A tryptophan on a β-strand marks the binding site of this bacterial DUF4065 domain-containing protein. Around it lie other aromatic rings, a run of valines and several charged side chains, mostly basic.

Target sequence: MAVSSAKRVSAKVVSAKAVANKFLEFADKEKKGKQLTNMQLQMLVYIAQGYTLAITDNKLYFEDTLAWRWGPVIVNLYQSLRKYGRSYVTEHLDVGLEEIHLEEDEEKIEIIKEVYKRYGGCSGLQLSNITQKPNTPWSKTWGKGGKRVFVGEKRVVVPSIIDVSIIKDYYLRTLEAEKEAYLLEKR

Starting minibinder, 66 residues: MTKISKKLADELLEFVDKNPGLTDDEKAFIMHLVLEKDNGGTIDLTEEEIYEILEEIKKEAEERQQ

The two are predicted to dock like this:
């Protein structure tokens, strides 16, 4: 058995709910206290997946991310937070051992922390706009007006999965652009 | 053109739970309706058309499960 196989087993993916709880934890620790909405959490968790794929070549959470008319969405996370409507999320989500596995992964925790620093101050609308820019994974997936299928005898639009490889490629380019911008500012 | 009522949205979620033979596309359609309702959007179907679709896919799902 290869040593690299053992290391990949230790880099387990978690639920999107476990990732959302980490963002809630960081928000709770701010001096003024910060609250997050369902929309903010959807976007923050998605962005963290993107950076995790780019930096580690591994998924942060196991659920699919779908493209729908108003941006990326993680269905199980959305349903878990649906009771809050547009209000702030006030309680951590019930997760089993997934939080324990996430806490053991220092690299993923640091990525989530950095995403929170950069994007945690953005509104859900601002984050929605960021994820819907041209050439984003969302726009490449939804950009034909969504998937059209027959449901019963009607032809309807349905949300469709954003390919993980498209997400990874985009955030690899994002990291490279951020590095170049940083070096340019240091000259 | 149609805003989905709270009553229908609640029924949509129960419909998925009660009908295990639904295809992925059928489930995605139902979730799309719930997402649009929750976010103040509209759907190009009337509620009557939506109920007709639900009955049709319930029958199809039951036939798949025989």
């Amino acid at each position: 058995m290869a040593v690299s196989s053992a290391k990949r087993v230790s880099a387990k993916v978690v639920s999107a709910k476990a990732v959302a709880n980490k963002f809630l934890e960081f928000a709770d620790k701010e001096k003024k206290g910060k609250q997050l909405t369902n929309m903010q959490l959807q976007m923050l968790v998605y962005i963290a997946q993107g950076y995790t794929l780019a930096i580690t070549d591994n998924k942060l959470y196991f659920e699919d991310t779908l493209a729908w008319r108003w941006g990326p969405v993680i269905v199980n996370l959305y349903q878990s937070l649906r009771k809050y409507g547009r209000s702030y999320v006030t309680e951590h989500l019930d997760v089993g051992l997934e939080e324990i596995h996430l806490e053991e992964d220092e690299e993923k925790i640091e990525i989530i922390k950095e995403v929170y620093k950069r994007y945690g101050g953005c509104s859900g609308l601002q984050l929605s706009n960021i994820t819907q820019k041209p050439n984003t994974p969302w726009s490449k997936t939804w950009g034909k007006g969504g998937k059209r299928v027959f449901v019963g005898e009607k032809r309807v639009v349905v949300p469709s999965i954003i390919d993980v490889s498209i997400i990874k490629d985009y955030y690899l380019r994002t990291l490279e652009a951020e590095k170049e911008a940083y070096l340019l500012e240091k000259r | 053109m149609t805003k989905i009522s709270k009553k229908l949205a609640d029924e949509l979620l129960e419909f998925v739970d009660k009908n295990p033979g639904l295809t992925d596309d059928e489930k995605a359609f139902i979730m799309h309706l719930v997402l649009e309702k929750d976010n103040g959007g509209t759907i190009d179907l009337t509620e009557e058309e939506i109920y007709e679709i639900l009955e049709e896919i319930k029958k199809e799902a039951e036939e798949r499960q025989q």

None of these binders has been made or assayed; their structures and binding effects are predictions.

The binder's second helix lies across that tryptophan, target Trp68, and reaches target Tyr78 and Arg82. Its third helix meets the target segment from Val151 to Lys154. Each candidate is built from and compared with the parent, the best design so far, and all changes are in the binder.

## Tyrosine at position 25

The change p.Asp25Tyr is disfavored by the calculation. In the second helix, binder Asp25 forms a salt bridge with target Lys147 and rests against Val149. Tyrosine keeps the valine contact but has no charge to offer the lysine, which probably accounts for the setback.

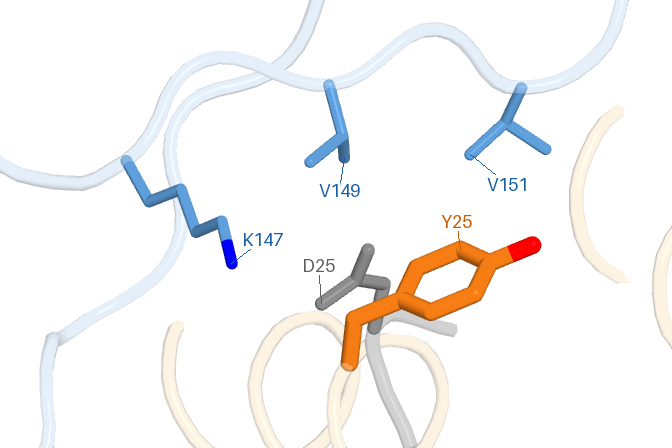
The change p.Asp25Tyr, with the old side chain gray, the new one orange, and target Lys147, Val149 and Val151 blue. Dashes in these pictures mark polar contacts in a single prediction; a bond that most other predictions lack is treated as absent in the text.

## Glutamate at position 25

The calculation also disfavors p.Asp25Glu. Glutamate preserves the charge, yet it only grazes target Lys147 and leaves Val149. Contacts shift farther away too, with binder Ile57 losing target Val151. Side-chain length appears to matter here along with charge, and Asp25 stays.

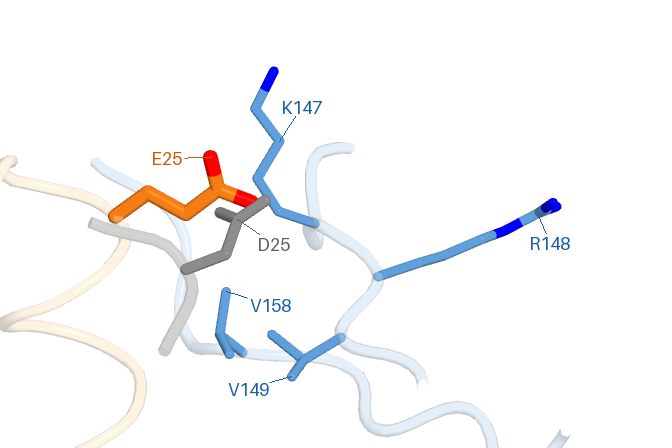
The change p.Asp25Glu beside target Lys147, Arg148, Val149 and Val158.

## Phenylalanine at position 32

With p.His32Phe, the candidate is probably disfavored and is set aside. Either ring, projecting from the middle of the second helix, lies against target Pro159. Phenylalanine lacks histidine's polar nitrogens, but the contacts show no clear cause.

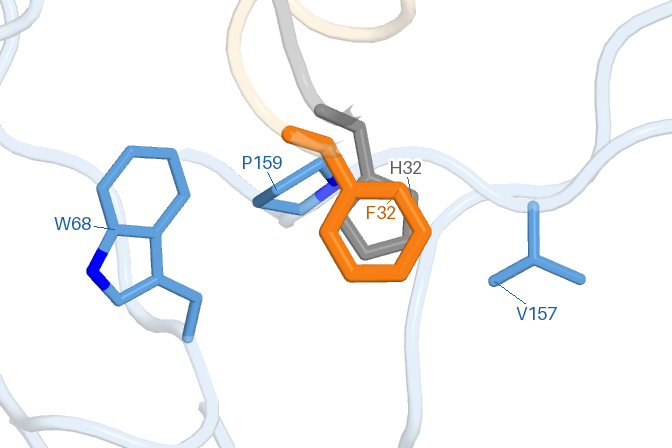
The change p.His32Phe near target Trp68, Val157 and Pro159.

## Aspartate at position 32

An acid at the same place, p.His32Asp, is disfavored. Contact with target Pro159 again survives. Placing a charge against this nonpolar ring may carry a desolvation cost, although that would not explain the phenylalanine result.

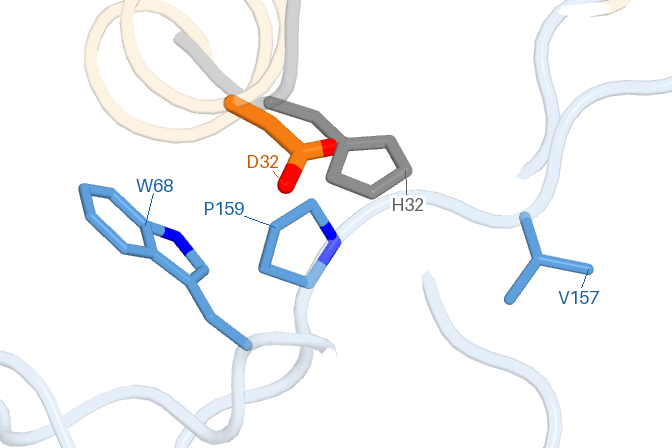
Target Trp68, Val157 and Pro159 around p.His32Asp.

## Leucine at position 53

The calculation strongly disfavors p.Ile53Leu. From the third helix, binder Ile53 touches target Val151 and Lys154. Leucine retains only the valine, and binder Ile57 loses its own contact with that residue. Moving a branch by one carbon seems enough to upset the fit along this helix.

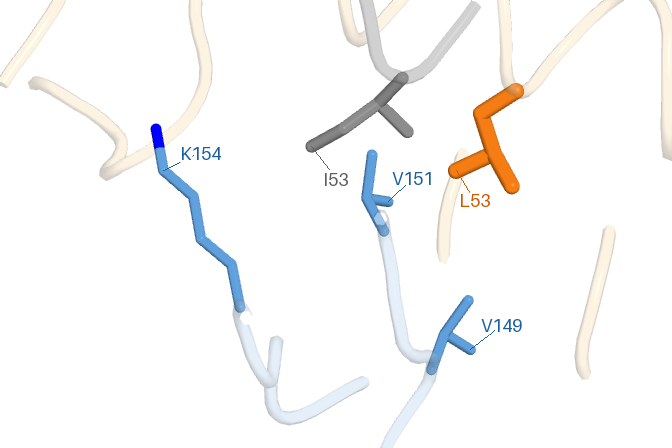
The change p.Ile53Leu with target Val149, Val151 and Lys154.

## Positions 13, 42 and 45

Together, p.Leu13Ile, p.Thr42Ile and p.Leu45Val are neutral in the calculation and are not kept. In the first helix, isoleucine meets target Arg82 as leucine does. In the binder's loop, position 42 has no lasting target contact in either form, and the shorter Val45 lets go of target Lys154. New hydrogen bonds elsewhere, to target Trp68, Asn76 and Gln79, may offset that loss.

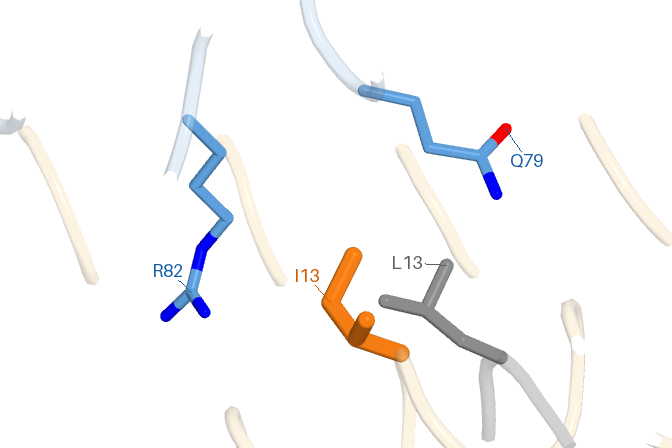
The change p.Leu13Ile beside target Gln79 and Arg82.

## Lysine at position 56

The charge reversal p.Glu56Lys is favored by the calculation and gives a new parent. Binder Glu56, in the third helix, hydrogen-bonds to the backbone of target Glu153 but brings like charges close. Lysine gives up that bond, still lies against target Gly152 and Glu153, and forms a salt bridge with the latter. Trading repulsion for attraction is the likely benefit.

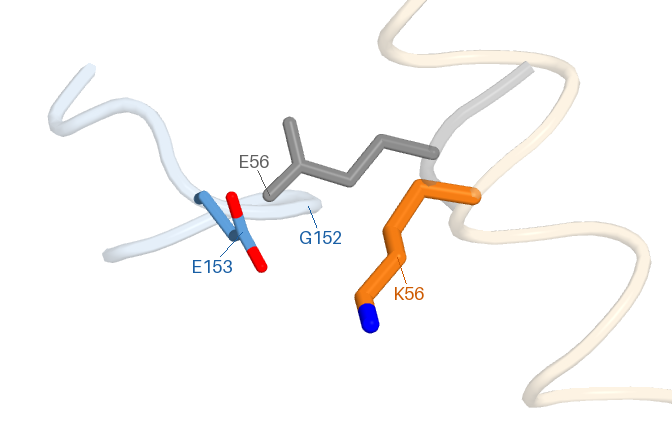
The change p.Glu56Lys at target Gly152 and Glu153.

## Positions 32, 38 and 57

A candidate combining p.His32Asn, p.Asp38Ala and p.Ile57Glu is strongly disfavored. It cannot be placed reliably on the target, so only the parent's contacts offer clues. There, binder His32 hydrogen-bonds to the backbone of target Val157, binder Asp38 pairs with target Tyr78 and Arg82, and binder Ile57 covers target Val151. Removing the aspartate's carboxylate or putting a charge against valine could each be costly, but no single change can be blamed.

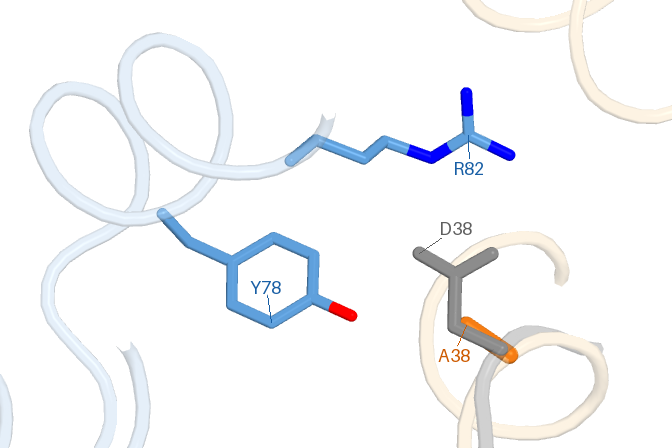
The change p.Asp38Ala, with the candidate laid onto the parent's pose, near target Tyr78 and Arg82.

## Tyrosine at position 35

The calculation strongly favors p.Leu35Tyr, which is carried forward. Binder Leu35, in the second helix, sits among target Trp68, Val73 and Tyr78. Tyrosine keeps these neighbors, extends to target Trp70 and hydrogen-bonds to its backbone. A ring with a polar tip plausibly suits an aromatic pocket edged by an available backbone group. Elsewhere, binder Lys27 gains hydrogen bonds to target Asn76 and Gln79, while some packing against the target's valines is lost.

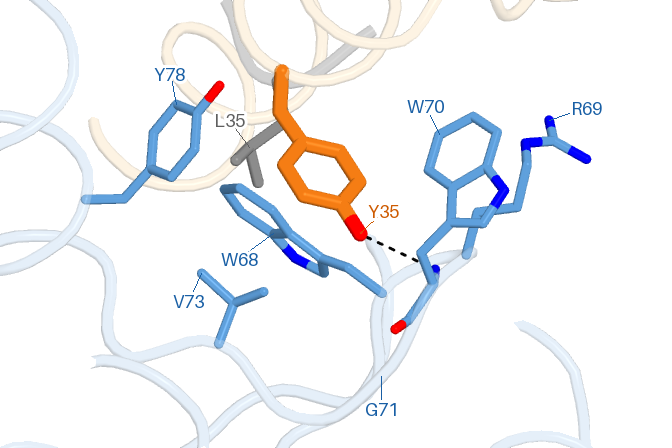
The change p.Leu35Tyr among target Trp68, Trp70, Val73 and Tyr78.

## Tyrosine at position 19

Neither favored nor disfavored, p.Asn19Tyr leaves the parent in place. This binder loop position makes no sustained contact with the target as either residue, so the added ring apparently has nothing to recognize.

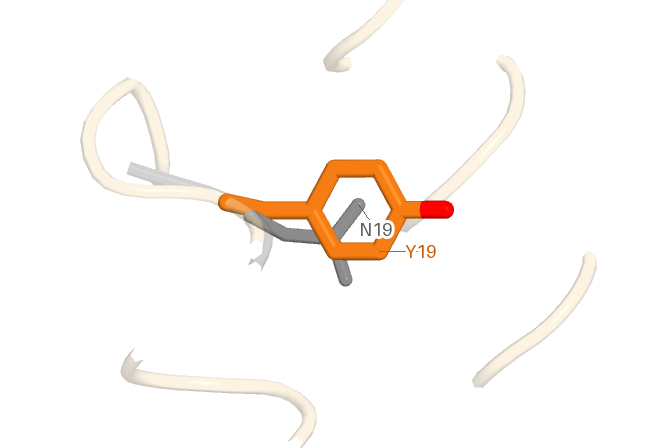
The change p.Asn19Tyr, with no target residue near enough to draw.

## Tryptophan at position 39

The calculation is indifferent to p.Asn39Trp, and the change is dropped. Binder Asn39, late in the second helix, touches target Trp70; tryptophan also reaches target Met39 and Arg86. The broader contact brings no predicted gain in binding, for reasons the structure leaves unclear.

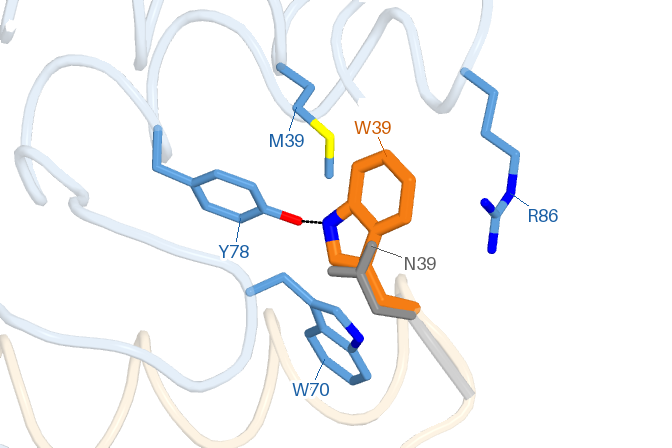
Target Met39, Trp70, Tyr78 and Arg86 around p.Asn39Trp.

## Positions 17, 32 and 57

The set p.Asp17Asn, p.His32Asn and p.Ile57Val is favored, and this candidate becomes the parent. In the first helix, binder Asp17 only brushes target Gln79, whereas asparagine hydrogen-bonds to it. Binder Leu13 and Val16 also settle against that glutamine, and binder Asp10 gains a salt bridge with target Arg82. Binder Asn32 and Val57 keep their predecessors' partners, target Trp68 and Pro159 for the former and Val151 for the latter. Closer engagement of the first helix may explain the gain, though the credit belongs to the set.

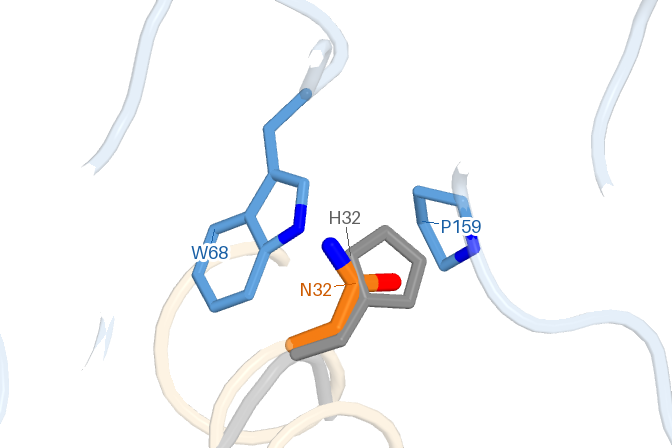
The change p.His32Asn beside target Trp68 and Pro159.

## Positions 32, 35 and 56

Combining p.Asn32Lys, p.Tyr35Leu and p.Lys56Tyr is strongly disfavored by the calculation. Binder Lys32 finds the backbone of target Val157 but leaves Trp68. Leucine at 35 loses both the packing and the hydrogen bond with target Trp70, and tyrosine at 56 cannot maintain the salt bridge to target Glu153. Any of these losses may contribute.

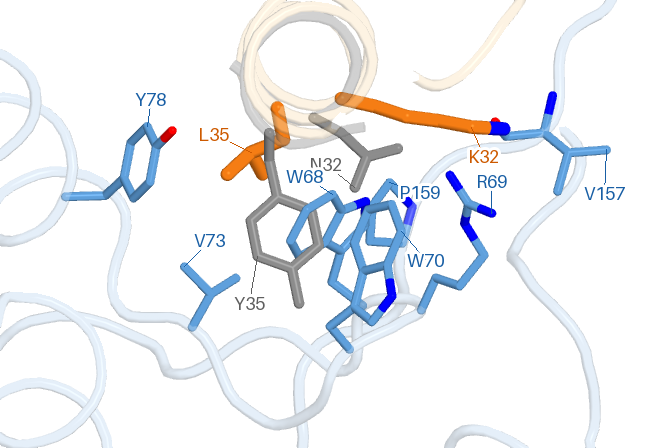
The changes p.Tyr35Leu and p.Asn32Lys with target Trp68, Trp70, Tyr78, Val157 and Pro159.

## Glutamate at position 56

The reversion p.Lys56Glu comes out about level with the parent, which keeps its lysine. The salt bridge to target Glu153 gives way to a backbone hydrogen bond and a close approach of like charges. Meanwhile, binder Glu60 no longer crowds that same target acid, which may compensate. The earlier advantage of lysine thus seems to depend on its surroundings.

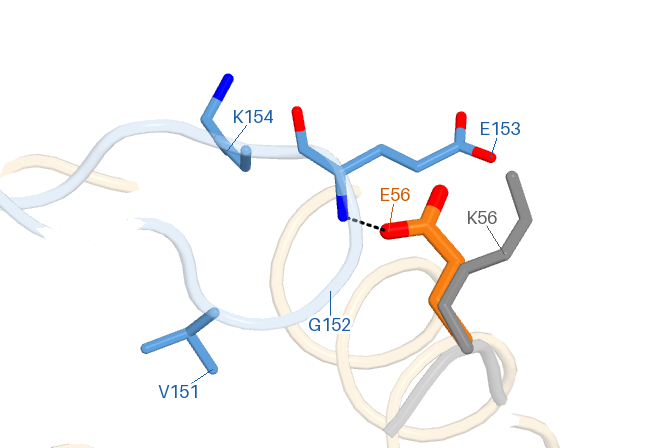
The change p.Lys56Glu along target Val151, Gly152, Glu153 and Lys154.

## Phenylalanine at position 28

Introducing p.Ala28Phe makes no appreciable difference to the calculation. Binder Ala28, in the second helix, skims a nonpolar patch, where phenylalanine makes fuller contact with target Leu66, Val75 and Ile161. Binder Val16, however, loses target Gln79. There appears to be room for a ring but no net reward, and alanine stays.

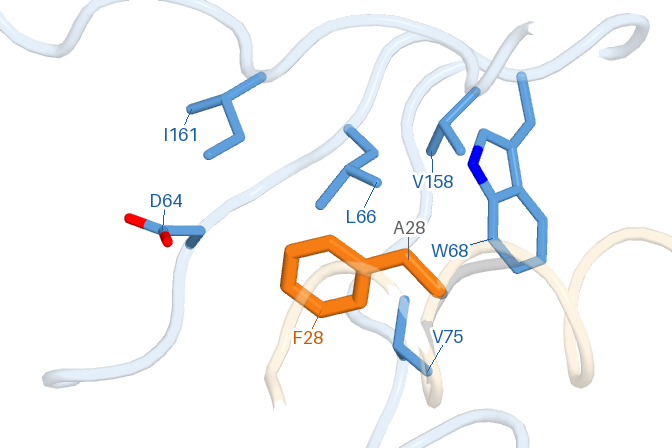
The change p.Ala28Phe near target Leu66, Trp68, Val75, Val158 and Ile161.

## Positions 29, 35 and 60

The candidate carrying p.Phe29Leu, p.Tyr35Phe and p.Glu60Asp is strongly disfavored. The binder shifts on the target. In its second helix, Leu29 keeps target Val156 but exchanges Val151 for Val158, and binder Phe35, lacking the hydroxyl, loses target Trp70 altogether. In the third helix, Asp60 escapes the like charge of target Glu153 but finds no partner. The result fits a role for the hydroxyl without isolating it.

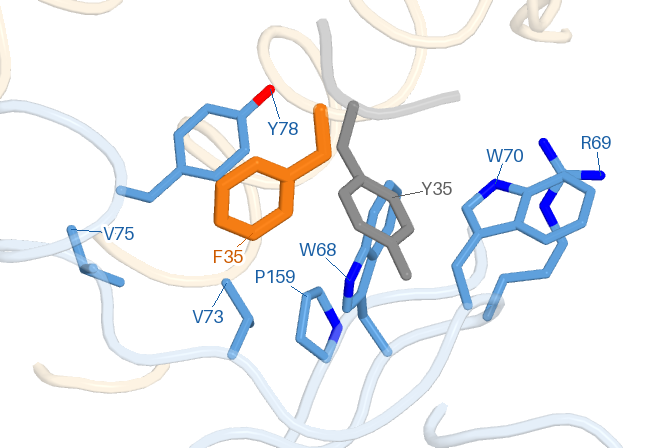
The change p.Tyr35Phe among target Trp68, Trp70, Val73 and Tyr78.

## Leucine at position 35

On its own, p.Tyr35Leu is disfavored by the calculation. Leucine still meets target Trp68 and Tyr78 but loses Val73 and Trp70, including the backbone hydrogen bond. This reversion supports the value of tyrosine. Its penalty is milder than when positions 32 and 56 change with it, suggesting that one or both of those changes add a cost.

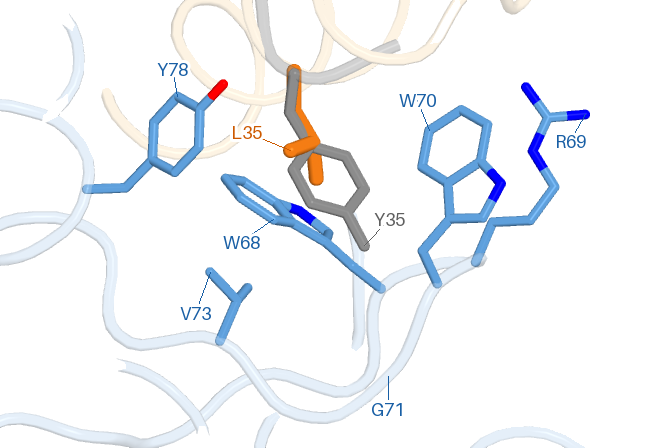
Target Trp68, Trp70, Gly71, Val73 and Tyr78 around p.Tyr35Leu.

## Positions 34, 36 and 52

Made together, p.Val34Asn, p.Glu36Thr and p.Glu52Lys are strongly disfavored, and no dependable bound arrangement emerges. In the parent's second helix, Val34 leans on target Arg82, while binder Glu36 forms a salt bridge with target Arg69 and touches Trp70. Binder Glu52, in the third helix, lies at the fringe of target Lys154. Removing acids that face basic residues, and making a nonpolar contact polar, could all contribute.

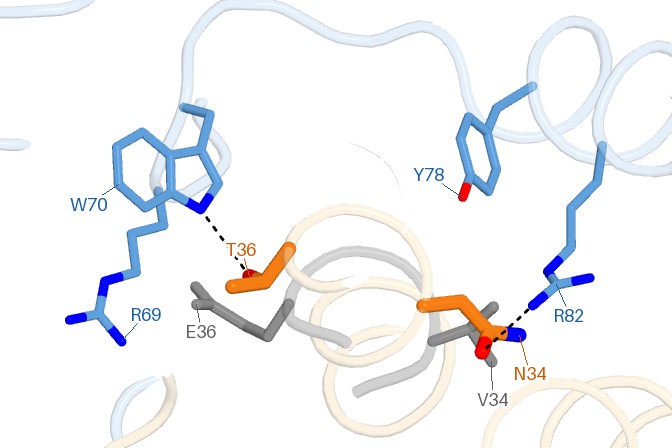
The changes p.Val34Asn and p.Glu36Thr with target Arg69, Trp70, Tyr78 and Arg82.

## The resulting design

The best design carries p.Asp17Asn, p.His32Asn, p.Leu35Tyr, p.Glu56Lys and p.Ile57Val. The calculation strongly favors it over the starting binder and models its interface with confidence.

Final sequence: MTKISKKLADELLEFVNKNPGLTDDEKAFIMNLVYEKDNGGTIDLTEEEIYEILEKVKKEAEERQQ

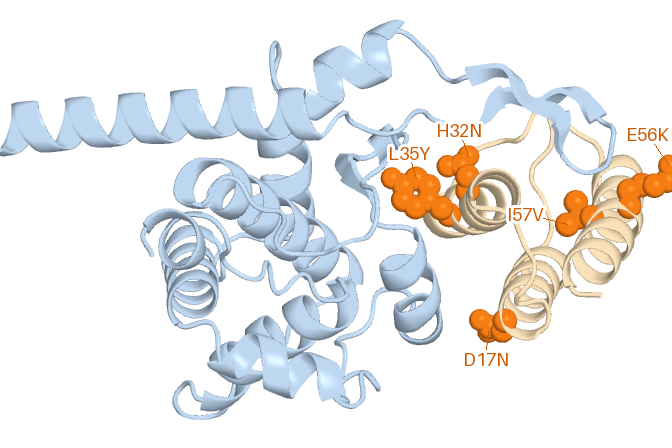
The whole final complex, with the target pale blue, the binder pale orange and the side chains that differ from the start as orange spheres.

## What the target asks of a binder

The predictions favor a second helix that places tyrosine at position 35 among target Trp68, Trp70, Val73 and Tyr78, within hydrogen-bonding reach of the Trp70 backbone. Around it, they favor acids facing the target's bases: binder Asp25 at Lys147, binder Glu36 at Arg69 and binder Asp38 at Arg82. Aspartate is preferred even to glutamate at 25, while the evidence for 36 and 38 comes only from combined changes.

On the third helix, the calculation prefers isoleucine to leucine at 53, against target Val151 and Lys154. Lysine at 56 complements target Glu153, though its advantage depends on context. Asparagines at 17 and 32 with valine at 57 are favored as a group, with the first helix engaging target Gln79.

The predictions argue against aspartate, and probably phenylalanine, at 32, against giving up tyrosine at 35, and against combinations that strip the second helix of its paired acids. Added aromatic bulk at 19, 28 or 39 is tolerated but brings no expected gain in binding.